Biochemist: The target is a bacterial HTH LytTR-type domain-containing protein: MQDFLWKSCAIMGTMKLRIEQDDQYKELEIHITYGQKDKLIERILGFLETVDRQLSCYQEGRKYLVNFSDIYYIESVDKKTFVYLADEIYQTDLRLYQLLHDLQHDGFVQISKSCLLNINVLENIRPLFNSRMEATLLNGERVIVNRRYLPDVKEALKGIQ

The starting nanobody, numbered sequentially along its chain, is: EVKLVESGGGLVQPGGSLRLSCAASGRISDNLEMGWYRQTPGKQRDLVAGIDVALNPYYGDSVKGRFTISRDNTKNTVYLQMNSLKPEDTAVYYCAAVQIFPSGSRADTYWGQGTQVTVSS

A model of the two together, with the target as the first chain:
């Protein structure tokens, strides 16, 4: 009887995986070695490129790098772009149309002319008057999904399953 | 900040009519939408009807043609005229008010205590 126990080093097809933990490491290091760049390598590198994706923001004159995954929604008001986190509000110099393009593969979807929502922080959604929907976010805030954007929201929710 | 006072529920025979009312008071913005949801035990609240400040109504499919929502903006009061009532309309009816912020993207929602409507022979 062969017993495949996953340890710090294992063989799975042609891939070897080595994981070491030591308190002396201050930063994550990932070492990938390969002969030919194939479909598997492209998928791994593509995933790593999305880790720590960040938006340059500012608050009260100070600059911040805000992780995409921490953003709840983004709202344009009077040509200013506000970035809402669970408990914080930042601004960015990017316009809403640029942000939609940059963030659309990170779970962001447009819900009105002036608002982008991160569907990963959506707690629930219910019907609202006039063929709209009310989305409740994980921090208890509520945002309105306009009728025109409902198909896009529903499509994005399918991708999360 | 917005308070809702409901009235008008009760017991009625199939085919009968009832009129619900709901008055809003407190700090009311220029964009307060009002309407009605209903709930039977063990189920989620269903949207019955709603109306905005411009008097544009919205109805759930199961009540179209039988229920009429109207609004008096001077009193911030919404009315639901329920005609041709069926046993399936039996539920607790909740007035709801949705105060939409100036950006149009954010809202606060307020609920009444609910009023029982029972349709039985």

Structural biologist: All the structures and binding effects we discuss are computed, not measured.

Biochemist: With Tyr58→Trp in the binder's CDR2, is binding to the target tightened or loosened?

Structural biologist: Tightened, the predictions suggest, so this mutant becomes the incumbent. Both rings lie against target Asn130, and the larger indole may cover it better. Elsewhere, binder Leu47 gains contact with target Leu128, and binder Ser105 trades its hydrogen bond to target Glu75 for bonds to Ser112 and Ser114, so the benefit may be partly indirect.

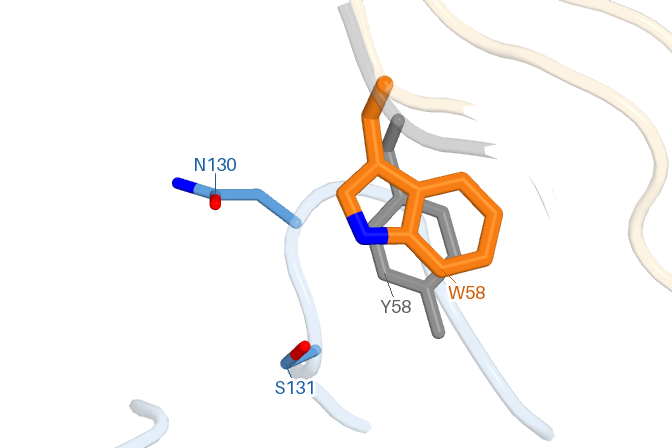
Tyr58→Trp is shown with the old side chain gray, the new one orange, and target Asn130 and Ser131 blue. Only one of the repeated predictions is pictured each time, with dashes for its possible hydrogen bonds; the text counts only contacts that most of the models share.

Biochemist: Is the Glu33→Asp mutant, in CDR1, expected to bind less well than the incumbent?

Structural biologist: Yes, much weaker binding is predicted. Glutamate rests on target Phe129 and forms a salt bridge with target Arg132, whereas the mutant has no reliable bound arrangement. Aspartate keeps the charge but is a methylene shorter, so reach probably matters.

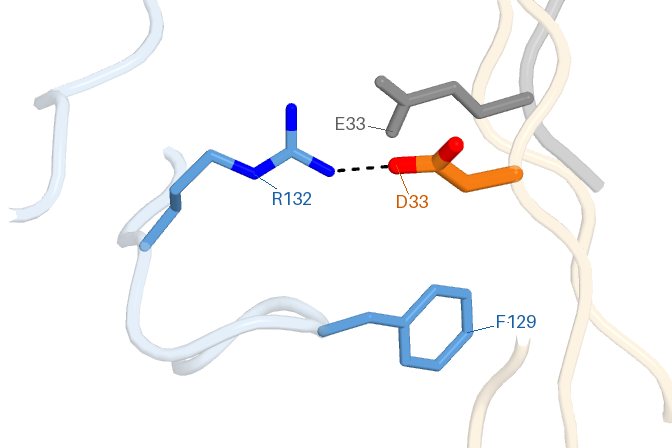
Glu33→Asp is shown with target Phe129 and Arg132.

Biochemist: Does Ala107→Leu, in CDR3, impair binding?

Structural biologist: No, it improves predicted binding and is carried forward. Alanine touches target Ile144 and makes a backbone-to-backbone hydrogen bond with target Arg142. Leucine keeps both and also packs against the target's Glu134 and Arg142, plausibly using the nonpolar stems of those charged side chains. Binder Ser105 meanwhile regains its bond to target Glu75 and loses the one to Ser112.

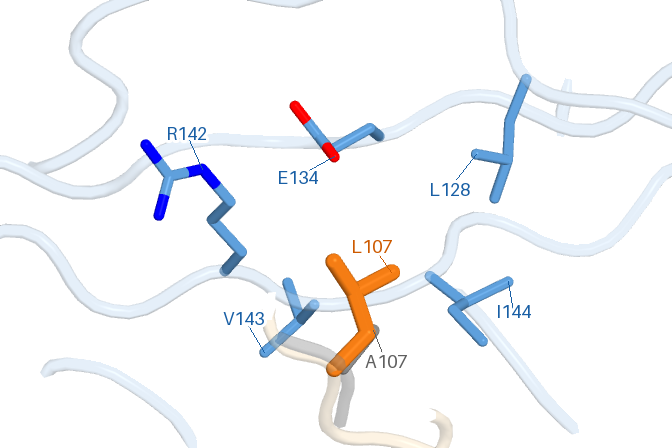
Ala107→Leu is shown among target Leu128, Glu134, Arg142, Val143 and Ile144.

Biochemist: With Ile100→Met + Ser105→Arg, both in CDR3, is binding tightened or loosened?

Structural biologist: Greatly loosened, by the look of the prediction. In the incumbent, Ile100 leans on target Ile144, while Ser105 hydrogen-bonds to target Glu75, touches Cys115 and pairs with the backbone of Ile144. The mutant cannot be placed with confidence. Arginine may be too bulky there, but either substitution could be responsible.

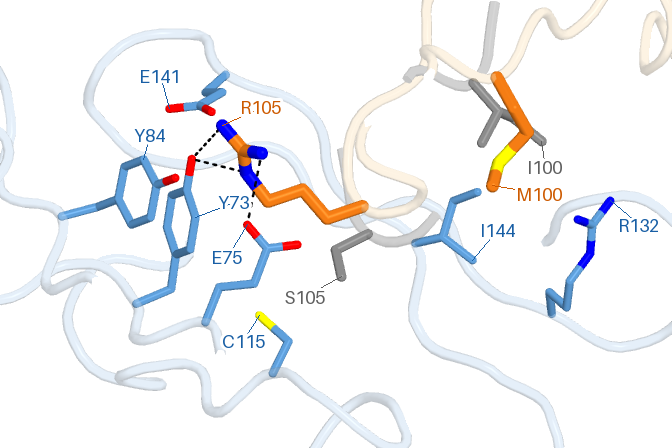
Ile100→Met + Ser105→Arg is shown with target residues including Glu75, Cys115 and Ile144.

Biochemist: Is Thr109→His, in CDR3, predicted to weaken binding?

Structural biologist: No, comparable binding is expected, and the incumbent stays. Histidine preserves threonine's hydrogen bond to target Glu134 and adds packing against the target's Glu134 and Arg142. The extra contact brings no evident gain.

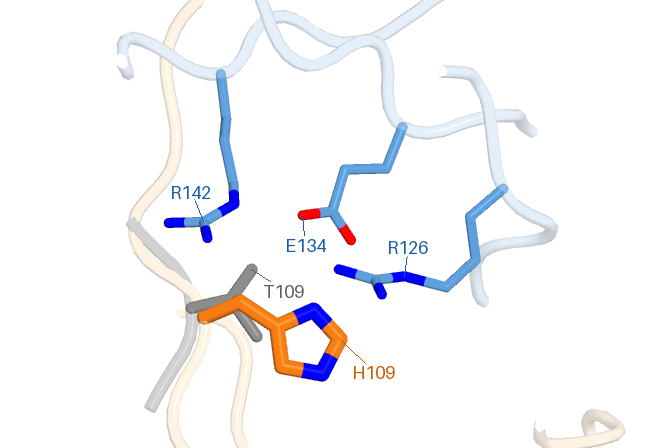
Thr109→His is shown with target Arg126, Glu134 and Arg142.

Biochemist: Does Gly104→Asn, also in CDR3, impair binding?

Structural biologist: Yes, predicted binding is impaired. Glycine only grazes target Ile144, and asparagine only grazes target Glu75, so the contacts explain little. The loop may need a backbone conformation that glycine adopts more easily.

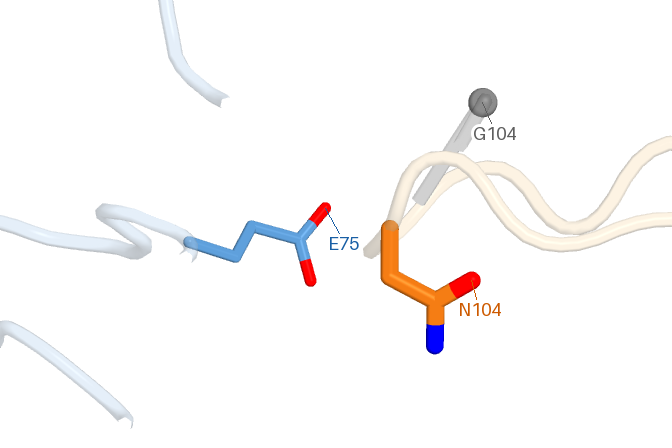
Gly104→Asn is shown near target Glu75, with the old binder laid onto the new pose.

Biochemist: With Gln99→Glu + Ser105→Thr in CDR3, is binding tightened or loosened?

Structural biologist: Seemingly neither, as modelled, so the pair is not kept. Binder position 99 has no consistent target contact with either residue. Threonine at 105 retains serine's interactions with target Glu75, Cys115 and Ile144, and adds packing against Glu75 and Val143. Both substitutions could be neutral, or their effects could cancel.

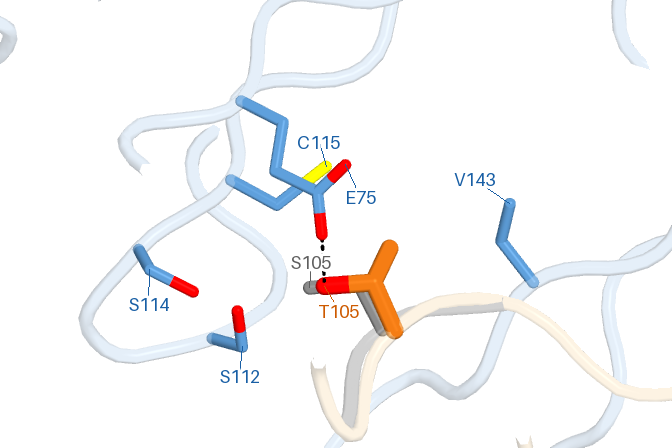
Ser105→Thr is shown with target Glu75, Ser112, Ser114, Cys115 and Val143.

Biochemist: Would the Ser105→Thr + Thr109→Arg mutant be expected to bind less well than the incumbent?

Structural biologist: No, better binding is predicted, and both substitutions are adopted. Thr105 again adds packing against target Glu75 and Val143. Arg109 replaces a hydrogen bond to target Glu134 with a salt bridge, and lies against that residue and target Arg142. Binder Trp58 also gains a hydrogen bond to target Ser131. The new charge pair is a tempting explanation, but neither substitution is made alone, so the credit goes to the combination.

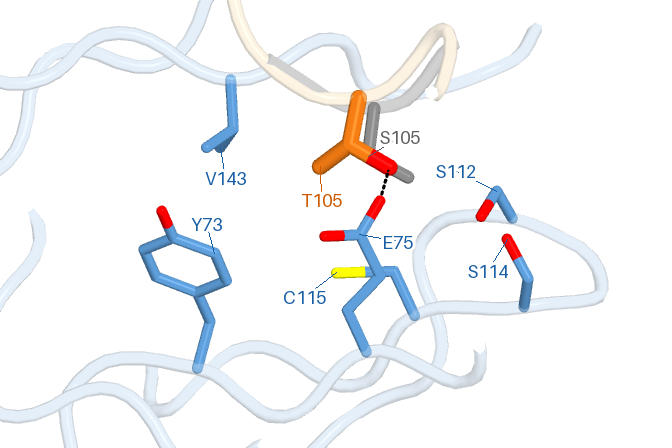
Ser105→Thr is shown with target residues including Tyr73, Glu75, Cys115 and Val143.

Biochemist: Does Glu33→Ser + Trp58→Met impair binding?

Structural biologist: Yes, severely, according to the prediction. Ser33 still touches target Phe129, but the salt bridge to target Arg132 is gone. Met58 also meets Phe129, giving up tryptophan's contacts with target Asn130 and Ser131. Binder Leu47 loses target Pro127 and Leu128, and binder Arg106 loses target Tyr73, although binder Leu107 picks up Leu128. The lost polar interactions probably contribute, but I cannot divide the blame between the substitutions.

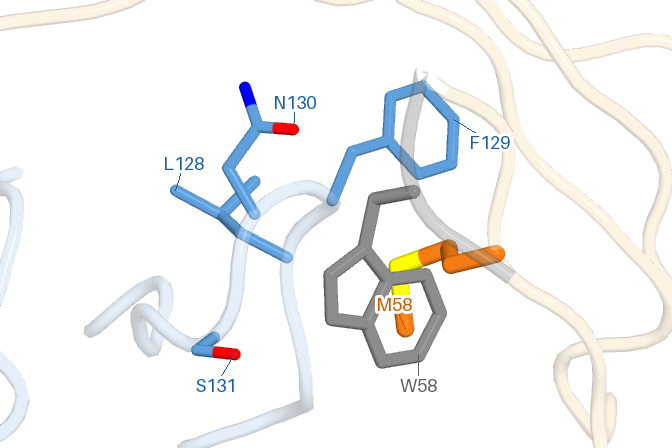
Trp58→Met is shown with target Leu128, Phe129, Asn130 and Ser131.

Biochemist: With Arg109→Gln, is binding tightened or loosened?

Structural biologist: Loosened a great deal, going by the model. Glutamine hydrogen-bonds to target Arg126, but forfeits the salt bridge to target Glu134 and the packing against Glu134 and Arg142. This single substitution suggests that a neutral hydrogen bond elsewhere is a poor exchange for engaging that patch.

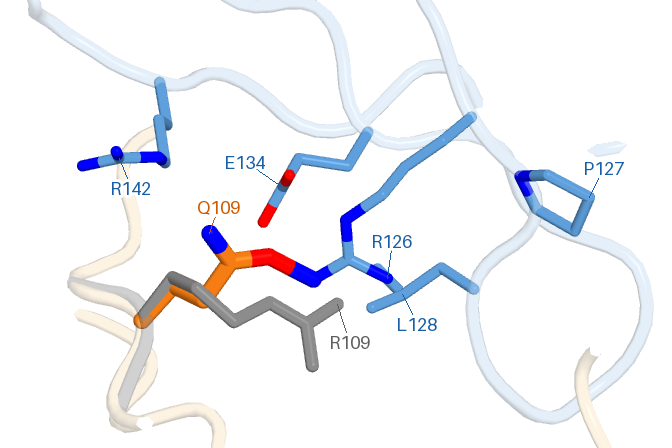
Arg109→Gln is shown with target residues including Arg126, Glu134 and Arg142.

Biochemist: Is the Arg106→Glu mutant, in CDR3, predicted to bind less well?

Structural biologist: Yes, far weaker binding is expected. The incumbent's Arg106 lies against target Tyr73 and forms a salt bridge with target Glu141. No trustworthy complex emerges for the mutant, plausibly because reversing the charge sets one carboxylate against another.

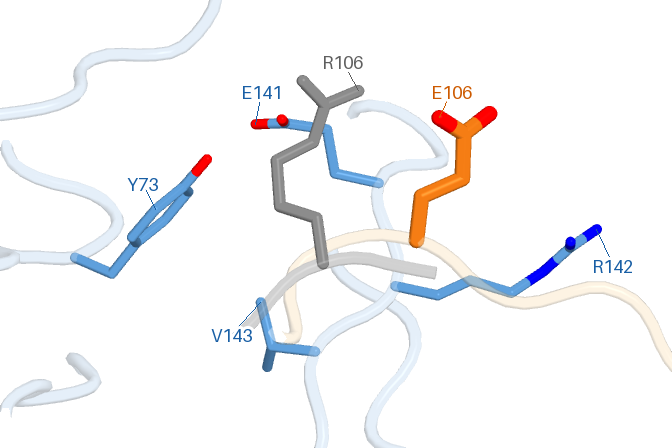
Arg106→Glu is shown with target Tyr73, Glu141, Arg142 and Val143.

Biochemist: Does Gly104→Val impair binding?

Structural biologist: Yes, computed binding is heavily impaired. Glycine's faint contact with target Ile144 gives way to a faint one with target Glu75. Next door, binder Thr105 stops packing against Glu75, and binder Arg106 against target Tyr73. Since asparagine also fares worse, I infer that the loop's shape favors glycine and accommodates a beta-branched residue especially badly.

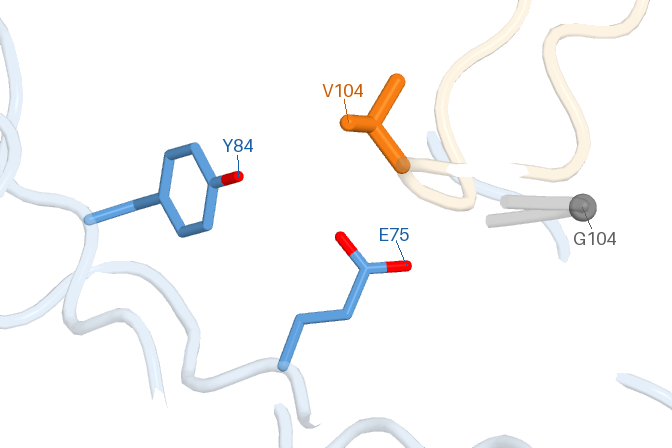
Gly104→Val is shown near target Glu75 and Tyr84, with the old binder superimposed on the new pose.

Biochemist: With Arg106→His, is binding tightened or loosened?

Structural biologist: Loosened, the prediction says. Histidine stays against target Tyr73 and even hydrogen-bonds to it, but the salt bridge to target Glu141 disappears. So do the hydrogen bonds from binder Trp58 to target Ser131 and from binder Ser103 to target Glu75. A mostly neutral side chain costing less than an acidic one fits a preference for positive charge here.

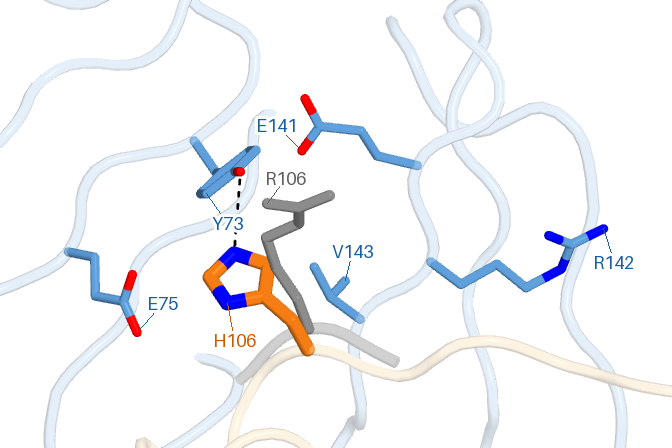
Arg106→His is shown with target residues including Tyr73, Glu75 and Glu141.

Biochemist: Would weaker binding be expected from Met34→Phe, in CDR1?

Structural biologist: Yes, weaker binding is predicted. Either residue merely brushes target Phe129, so direct contact does not account for it. Binder Trp58 loses its hydrogen bond to target Ser131, which might reflect the rigid ring shifting nearby parts of the nanobody.

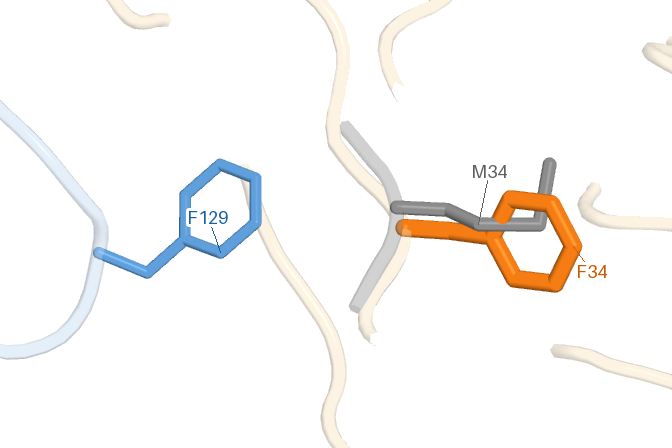
Met34→Phe is shown with target Phe129.

Biochemist: Does the neighboring Gly35→Asp impair binding?

Structural biologist: Yes, a large loss is predicted. Glycine scarcely meets target Phe129, whereas aspartate sits against the ring. Binder Trp58 now reaches that ring too, but loses its bond to target Ser131. Binder Tyr37 loses its packing against Phe129, and binder Val98 against target Leu128. Glycine probably leaves room for the phenyl group, and a carboxylate, which is costly to strip of water, suits that space poorly.

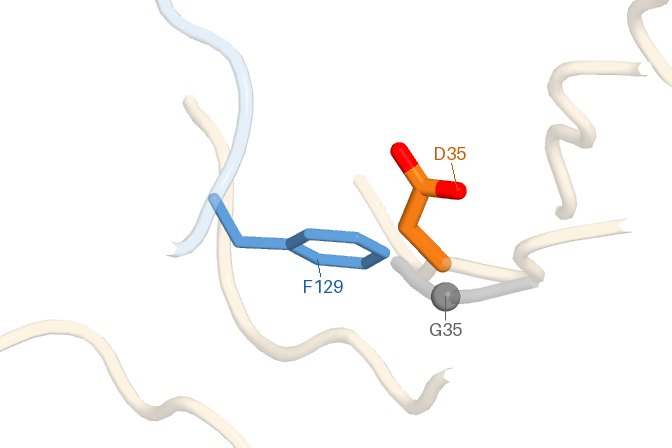
Gly35→Asp is shown with target Phe129.

Biochemist: With Val98→Met + Arg106→Gly in CDR3, is binding tightened or loosened?

Structural biologist: Sharply loosened in the prediction, which finds no convincing way to seat the mutant. Glycine removes the side chain that engages target Tyr73 and Glu141, and methionine lengthens the one resting on target Leu128. The other substitutions at 106 suggest that losing arginine hurts, but methionine's own effect remains unknown.

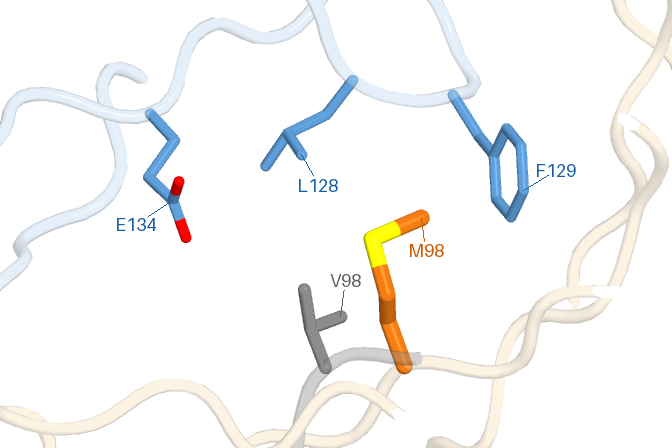
Val98→Met is shown with target Leu128, Phe129 and Glu134.

Biochemist: Is the Ile100→Tyr mutant predicted to bind less well than the incumbent?

Structural biologist: Yes, weaker binding is expected. Tyrosine keeps isoleucine's contact with target Ile144 and adds a hydrogen bond to target Arg132, while binder Trp111 gains contact with target Arg126. Those gains leave the result unexplained, and show that more contacts need not make a better design.

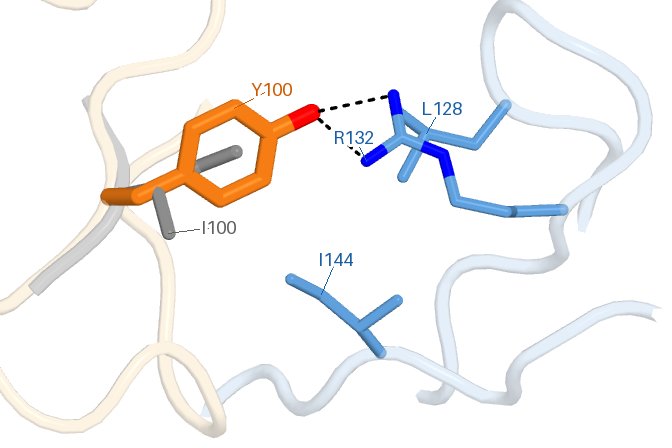
Ile100→Tyr is shown with target Leu128, Arg132 and Ile144.

Biochemist: Does Arg109→Tyr impair binding?

Structural biologist: Yes, predicted binding is greatly impaired, and the incumbent stands. The mutant's placement is too uncertain to assign contacts. Tyrosine cannot reproduce arginine's salt bridge with target Glu134, and its long, rigid side chain may fit poorly beside target Arg142. Charge alone seems an incomplete explanation, since threonine and histidine both manage a hydrogen bond to Glu134.

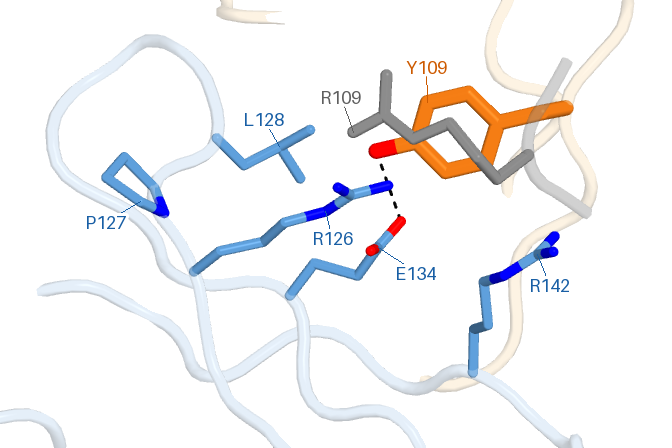
Arg109→Tyr is shown with target residues including Arg126, Glu134 and Arg142.

Biochemist: Which design ranks best overall?

Structural biologist: The one carrying Tyr58→Trp + Ser105→Thr + Ala107→Leu + Thr109→Arg. It is predicted to bind far better than the starting nanobody, with a confidently modelled interface.

Its sequence is: EVKLVESGGGLVQPGGSLRLSCAASGRISDNLEMGWYRQTPGKQRDLVAGIDVALNPWYGDSVKGRFTISRDNTKNTVYLQMNSLKPEDTAVYYCAAVQIFPSGTRLDRYWGQGTQVTVSS

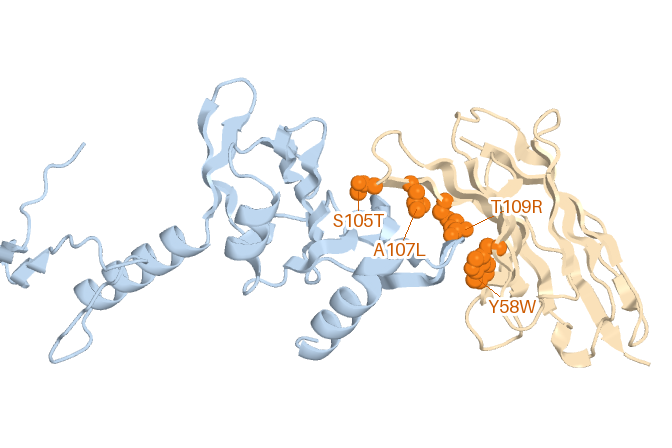
The whole final complex is shown with the target pale blue, the binder pale orange, and the side chains that differ from the start as orange spheres.

Biochemist: What does this target want from a binder?

Structural biologist: The predictions favor a nonpolar seat for the target's loop residue Phe129, built from binder framework residues Tyr37 and Leu47 and the stem of Glu33, with Gly35 apparently leaving room. Position 33 seems to need an acid long enough to reach target Arg132. Alongside, tryptophan at binder position 58 covers target Asn130 and bonds to Ser131, while the binder's aliphatic Val98 and Ile100 meet target Leu128 and Ile144, respectively.

They also favor a CDR3 that pairs its backbone with the target strand at Arg142 and Ile144, through binder positions 105 and 107. Small hydroxyl side chains at binder 103 and 105 suit target Glu75, and leucine does better than alanine at 107. Arginines at binder 106 and 109 complement target Glu141 and Glu134.

The predictions argue against shortening the binder's Glu33, replacing its glycines at 35 and 104, or giving up either arginine, particularly for an acid at 106. They also disfavor phenylalanine at 34 and tyrosine at 100 or 109. Added bulk appears most useful when it preserves the backbone pairing and the salt bridges.